Substitutions in a helical minibinder designed against a Ruegeria MarR family regulator

The starting design was a 63-residue, three-helix minibinder modelled against a MarR family winged helix-turn-helix transcriptional regulator from Ruegeria. All structures and binding changes described here are computational predictions, not experimental observations.

Target sequence: MTPTKEETDLWIALNLSHRRVHREMEHALASAGLPPLKWYDVLWAIEMAGAGGVRASKLKDWLLFEQSSLSRVLRSLIERGLVSESVCDVDKRAKTLKVTTEGAELRLKMWRIYGEQIHLHMKKVTDIESSGALLHALRSLLTQDEPIIRGSEK

Starting design: MSDDDRELAYLAFREAQLAIASGSDEALPELRELVEQAKRRGSSAYEAIADFLARVEEERRRR

Backbone model:
Amino acid sequence: MTPTKEETDLWIALNLSHRRVHREMEHALASAGLPPLKWYDVLWAIEMAGAGGVRASKLKDWLLFEQSSLSRVLRSLIERGLVSESVCDVDKRAKTLKVTTEGAELRLKMWRIYGEQIHLHMKKVTDIESSGALLHALRSLLTQDEPIIRGSEK
Amino acid sequence: MSDDDRELAYLAFREAQLAIASGSDEALPELRELVEQAKRRGSSAYEAIADFLARVEEERRRR
């Protein structure tokens, strides 16, 4: 079966809009002298684990990163004192990651810009049409049988 | 962990992350449904998703 014009238009719009918005968000962070969004995601994932910390293998399961990319970000975060690394008591080869005070402060500073960027870009969509129907349609792409989340409906 | 399970965990992680950052309770029903969906599917992501919900509920109680 050949895709329709409407199907190809939707596919192109999805790809281009994501790439543009992501680039704009990265630019806003860089203009403020802040690291890229991948650093935010890794810092926040570690912070969410709480005082007990988290193993790097768990982060790989939660983040949609290539393994080499995650390892590179972690090395940079540890080198800059934003994440601490300790040896696991049970398995000396396993390392537990914890966010430092400095790492949590950087994550919050980045959120002020990242959160504003989400608002500025997504408001354009919500101002033009109902976001409920669009959100529902996009979520349907995430499952084969039923939506993962039953979204808000009008 | 399968790709489907990883994607489910990623969705729950992002929902929890943004819920805490925004301070809004609007994501709680969705997170609870994700936990139930993971349980119904026998997903290897179930424990992680349940932990994310627990973290959101903990932050809510601090408000």

Helix 1 supplied most of the interface. Its Gln17 and Ile20 lay against target Trp44, Leu18 and Ala21 against target Trp111, and Phe13 against target Ala45, Met48 and Leu63. Helix 2 met the target's C-terminal region, while helix 3 covered target Met48 and Trp62. Each trial altered the binder and was compared with the parent sequence, the best design up to that point.

In trial 1, Ala16Ile was strongly disfavored by the calculation. The alanine had only grazed target Met48, and with isoleucine no reliable binding arrangement was predicted. A bulky, β-branched side chain may not fit here, although there were no new contacts from which to judge.

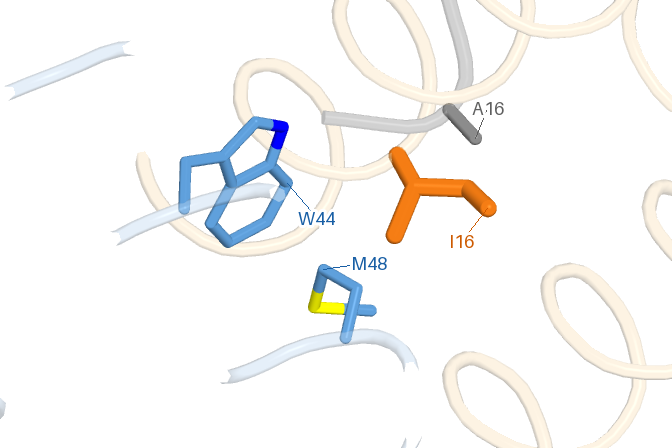
Ala16Ile near target Trp44 and Met48, with the old side chain in gray, the new one in orange and target residues in blue. The close-ups each come from a single predicted structure, whose polar contacts are dashed; the text goes by what most predictions agree on, which may be fewer bonds.

Trial 2, Glu15Asp + Phe52Lys, was expected to hurt binding. Glu15 had formed a salt bridge with target Arg139, and Phe52 in helix 3 had rested on target Met48 and Trp62. The variant could not be placed on the target with confidence. Either shortening the acid or putting a charge on a nonpolar surface could have been responsible.

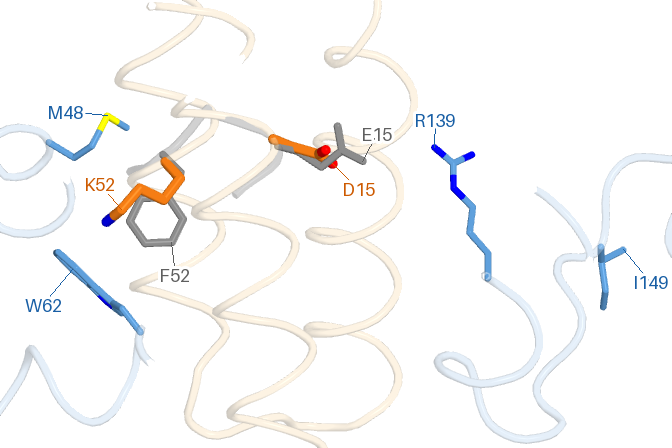
Glu15Asp + Phe52Lys with target Met48, Trp62, Arg139 and Ile149.

The calculation favored Glu30Trp in trial 3. This helix 2 glutamate had paired with target Arg139 and touched Ile149, whereas tryptophan lay against the arginine. An indole offers a broad face to an arginine side chain, which may have outweighed the lost salt bridge. Elsewhere, binder Leu11 gained contact with target Leu142, and binder Glu15 lost its own bridge to Arg139. Trp30 entered the parent sequence.

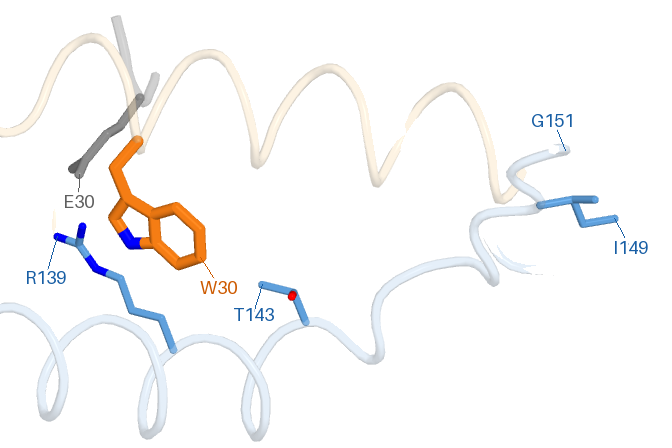
Glu30Trp with target Arg139, Thr143, Ile149 and Gly151.

In trial 4, Ala21Asn was expected to hurt. The alanine had sat against target Trp111 and made a backbone hydrogen bond to it. Asparagine kept the packing, reached target Trp44 and hydrogen-bonded to target Tyr40 and Arg107, but the backbone bond disappeared. The added contacts may not have repaid the disturbance of a close fit.

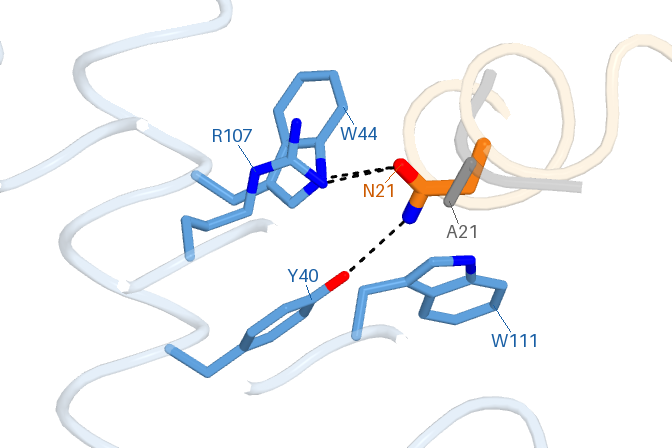
Ala21Asn with target Tyr40, Trp44, Arg107 and Trp111.

Trp30Asn, tested in trial 5, was disfavored. The small amide scarcely reached target Arg139, and nearby binder Gln37 lost contact with target Thr143. This supported the inference that the broad ring mattered at position 30, beyond simply removing a negative charge.

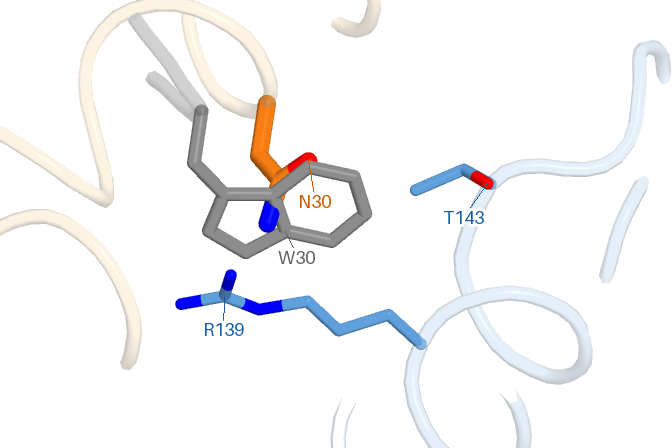
Trp30Asn with target Arg139 and Thr143.

Trial 6 introduced Ala48Ile, which was expected to help. Both residues at this helix 3 position touched target Trp62, but isoleucine offered the ring more nonpolar surface. Binder Ala9 and Phe13 also came into contact with Trp62, suggesting a more complete hydrophobic enclosure. Ile48 was carried forward alongside Trp30.

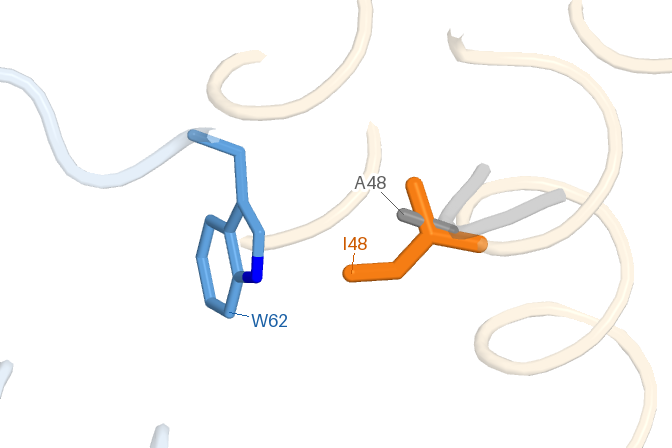
Ala48Ile with target Trp62.

In trial 7, the calculation strongly disfavored Ile20Trp. Isoleucine had spanned target Trp44 and Met48, while tryptophan retained only Trp44. Farther along helix 1, Ala9 left target Trp62 and Tyr10 lost a hydrogen bond to target Asp41. The large ring may have shifted the whole helix.

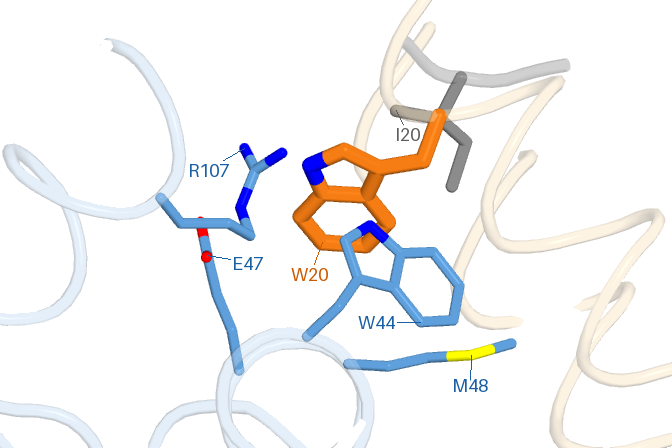
Ile20Trp with target Trp44, Glu47, Met48 and Arg107.

Trial 8 applied Ala21Asn to the parent sequence containing Ile48, and it was expected to hurt considerably. Asparagine again bonded to target Tyr40 and Arg107 while the backbone bond to Trp111 was lost. Binder Tyr10 and Gln17 also lost their hydrogen bonds to target Asp41, so local gains appeared to cost contacts elsewhere.

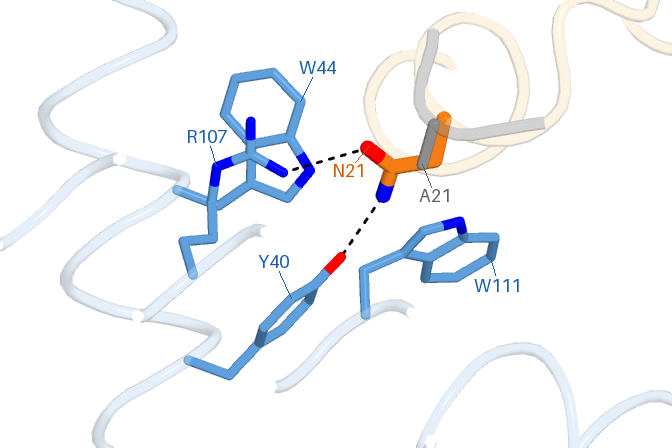
Ala21Asn with target Tyr40, Trp44, Arg107 and Trp111.

Ala21Leu + Glu33Thr was strongly disfavored in trial 9. Leucine touched target Trp44 and Trp111 but lacked the backbone bond, and binder Gln17 again lost its bond to target Asp41. In helix 2, threonine gave up the glutamate's marginal contact with target Ile148. The resemblance to the asparagine variants suggested a size limit at position 21, but neither substitution was tested alone.

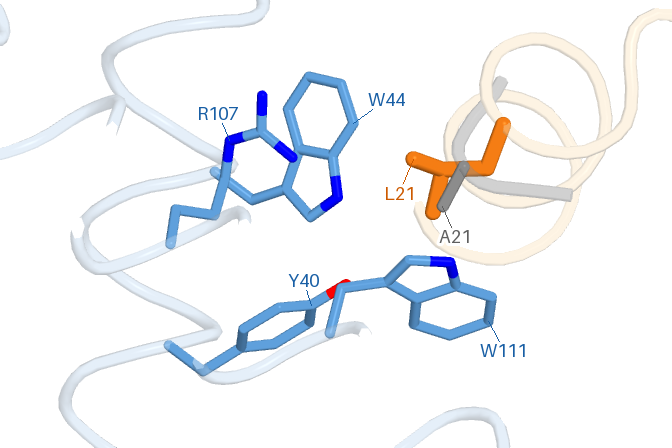
Ala21Leu with target Tyr40, Trp44, Arg107 and Trp111.

In trial 10, Ile20Thr + Phe52Trp was expected to hurt substantially. The smaller, polar threonine lost target Met48 and only brushed Trp44. Tryptophan at position 52 kept target Trp62 but exchanged Met48 for Trp44. Both positions thus withdrew from the methionine, and their separate effects could not be resolved from this pair.

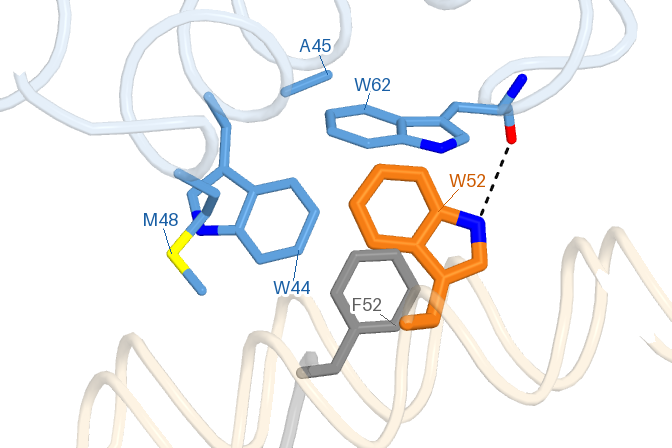
Phe52Trp with target Trp44, Ala45, Met48 and Trp62.

Trial 11 tested Phe52Trp alone, and the calculation strongly disfavored it. Tryptophan touched target Met48 and Trp62 just as phenylalanine had, but binder Tyr10 and Phe13 both lost contact with Trp62. The larger ring probably disrupted the packing around that residue, and could by itself account for the outcome of trial 10.

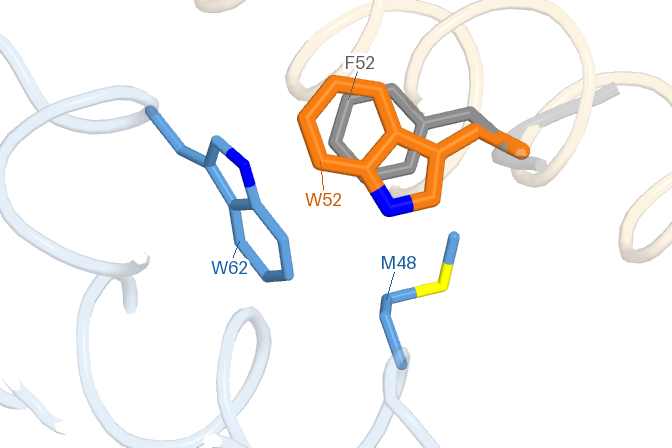
Phe52Trp with target Met48 and Trp62.

Asp4Arg + Leu18Met was favored by the calculation in trial 12. Near the start of helix 1, aspartate had made no lasting target contact, whereas the longer arginine reached target Gln144. Leu18 had touched target Trp111, and methionine extended this contact to Tyr114 and Ile118, as might suit a flexible, unbranched chain among hydrophobic residues. Neither substitution could be credited separately, and both joined the parent sequence.

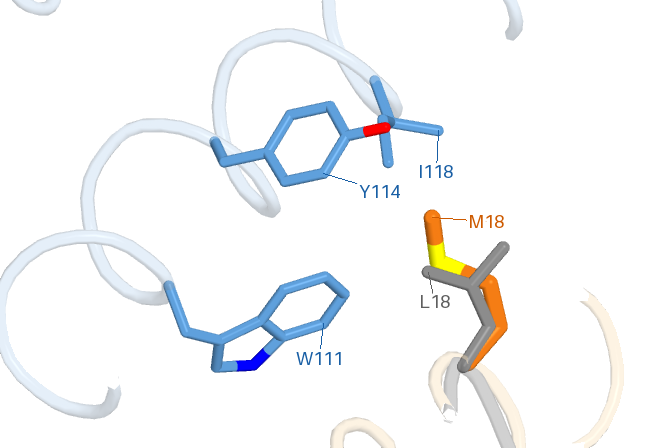
Leu18Met with target Trp111, Tyr114 and Ile118.

In trial 13, Arg55Gly was expected to hurt greatly. The arginine in helix 3 had leaned on target Met48, and glycine made no lasting contact. Binder Ala16 also lost Met48, and Ala21 lost its backbone bond to target Trp111. Removing the side chain probably exposed the methionine, and glycine may also have loosened the helix.

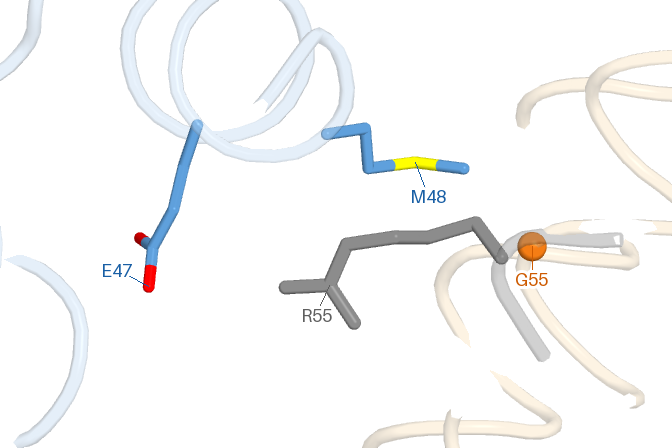
Arg55Gly with target Glu47 and Met48.

The calculation disfavored Ala21Asn in trial 14, now in the presence of Arg4 and Met18. Asparagine bonded to target Tyr40 and still touched Trp111, but the backbone bond was absent, as was the bond from binder Gln17 to target Asp41. This again fitted a site with little room beyond a methyl group.

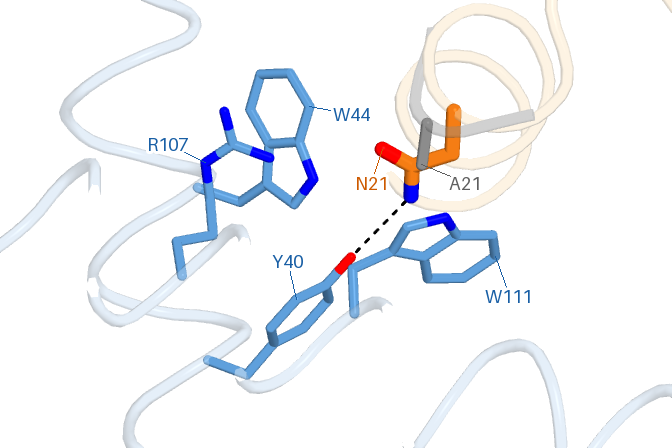
Ala21Asn with target Tyr40, Trp44, Arg107 and Trp111.

Trial 15 placed Ile20Trp in the same parent sequence, where it was strongly disfavored. Both side chains touched target Trp44, so the local contacts did not explain the result. Binder Arg6, however, lost its contacts with target Asp61 and Trp62, consistent with a displaced helix 1.

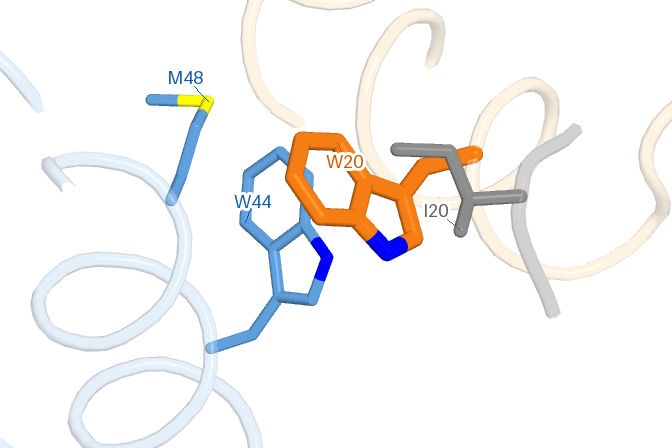
Ile20Trp with target Trp44 and Met48.

In trial 16, Ile20Trp + Ser22Ala was expected to hurt markedly. Tryptophan reached target Met48 as well as Trp44, while alanine dropped the serine's faint contact with target Trp111. Binder Arg6 left target Trp62 and traded its backbone bond and packing at Asp61 for a salt bridge, also bonding to the target Lys60 backbone. Ser22Ala did not rescue a substitution already disfavored alone.

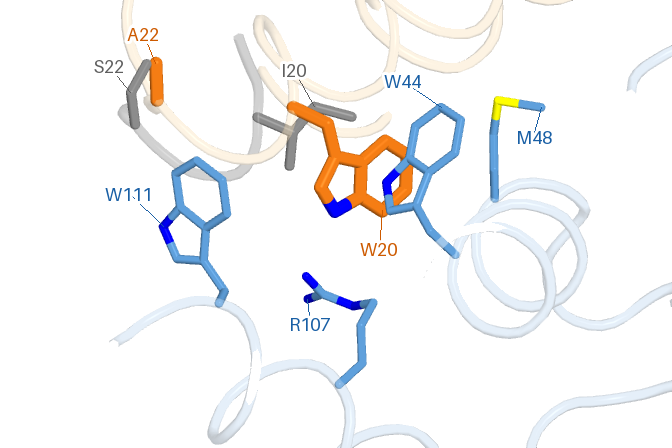
Ile20Trp + Ser22Ala with target Trp44, Met48, Arg107 and Trp111.

The best design overall came from trial 12 and carried Asp4Arg + Leu18Met + Glu30Trp + Ala48Ile. The calculation strongly favored it over the starting design and predicted its interface with confidence.

Final design: MSDRDRELAYLAFREAQMAIASGSDEALPWLRELVEQAKRRGSSAYEIIADFLARVEEERRRR

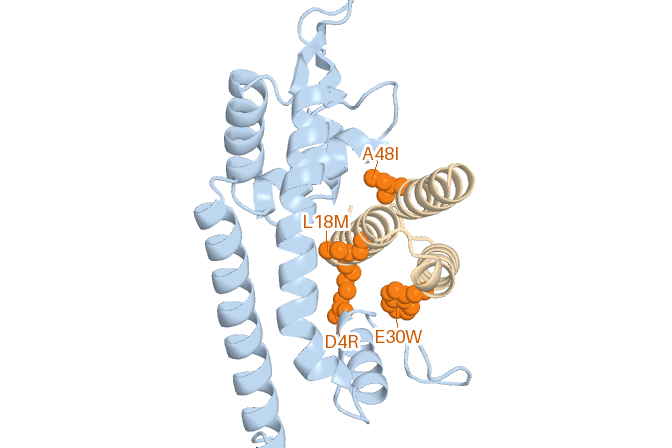
The final complex, with the target in pale blue, the binder in pale orange and side chains that differ from the start as orange spheres.

Taken together, the predictions favored closely fitted nonpolar packing around target Trp44, Met48, Trp62 and Trp111. On the binder, this meant isoleucine at position 48 and phenylalanine at 52 against Trp62, isoleucine at 20 against Trp44, and the long Arg55 side chain over Met48. A broad aromatic ring was preferred at position 30, facing target Arg139. Met18 in the hydrophobic patch beside target Trp111 and Arg4 near target Gln144 were favored as a pair. Binder Phe13 and the hydrogen bonds from Tyr10 and Gln17 to target Asp41 and from Arg14 to target Tyr114 completed the core of the modelled interface, though those positions were never varied.

The predictions also favored keeping alanine at binder positions 16 and 21, and avoiding tryptophan at 20 or 52, asparagine at 30 and glycine at 55. Added bulk or new hydrogen bonds were not expected to help where they appeared to unseat helix 1.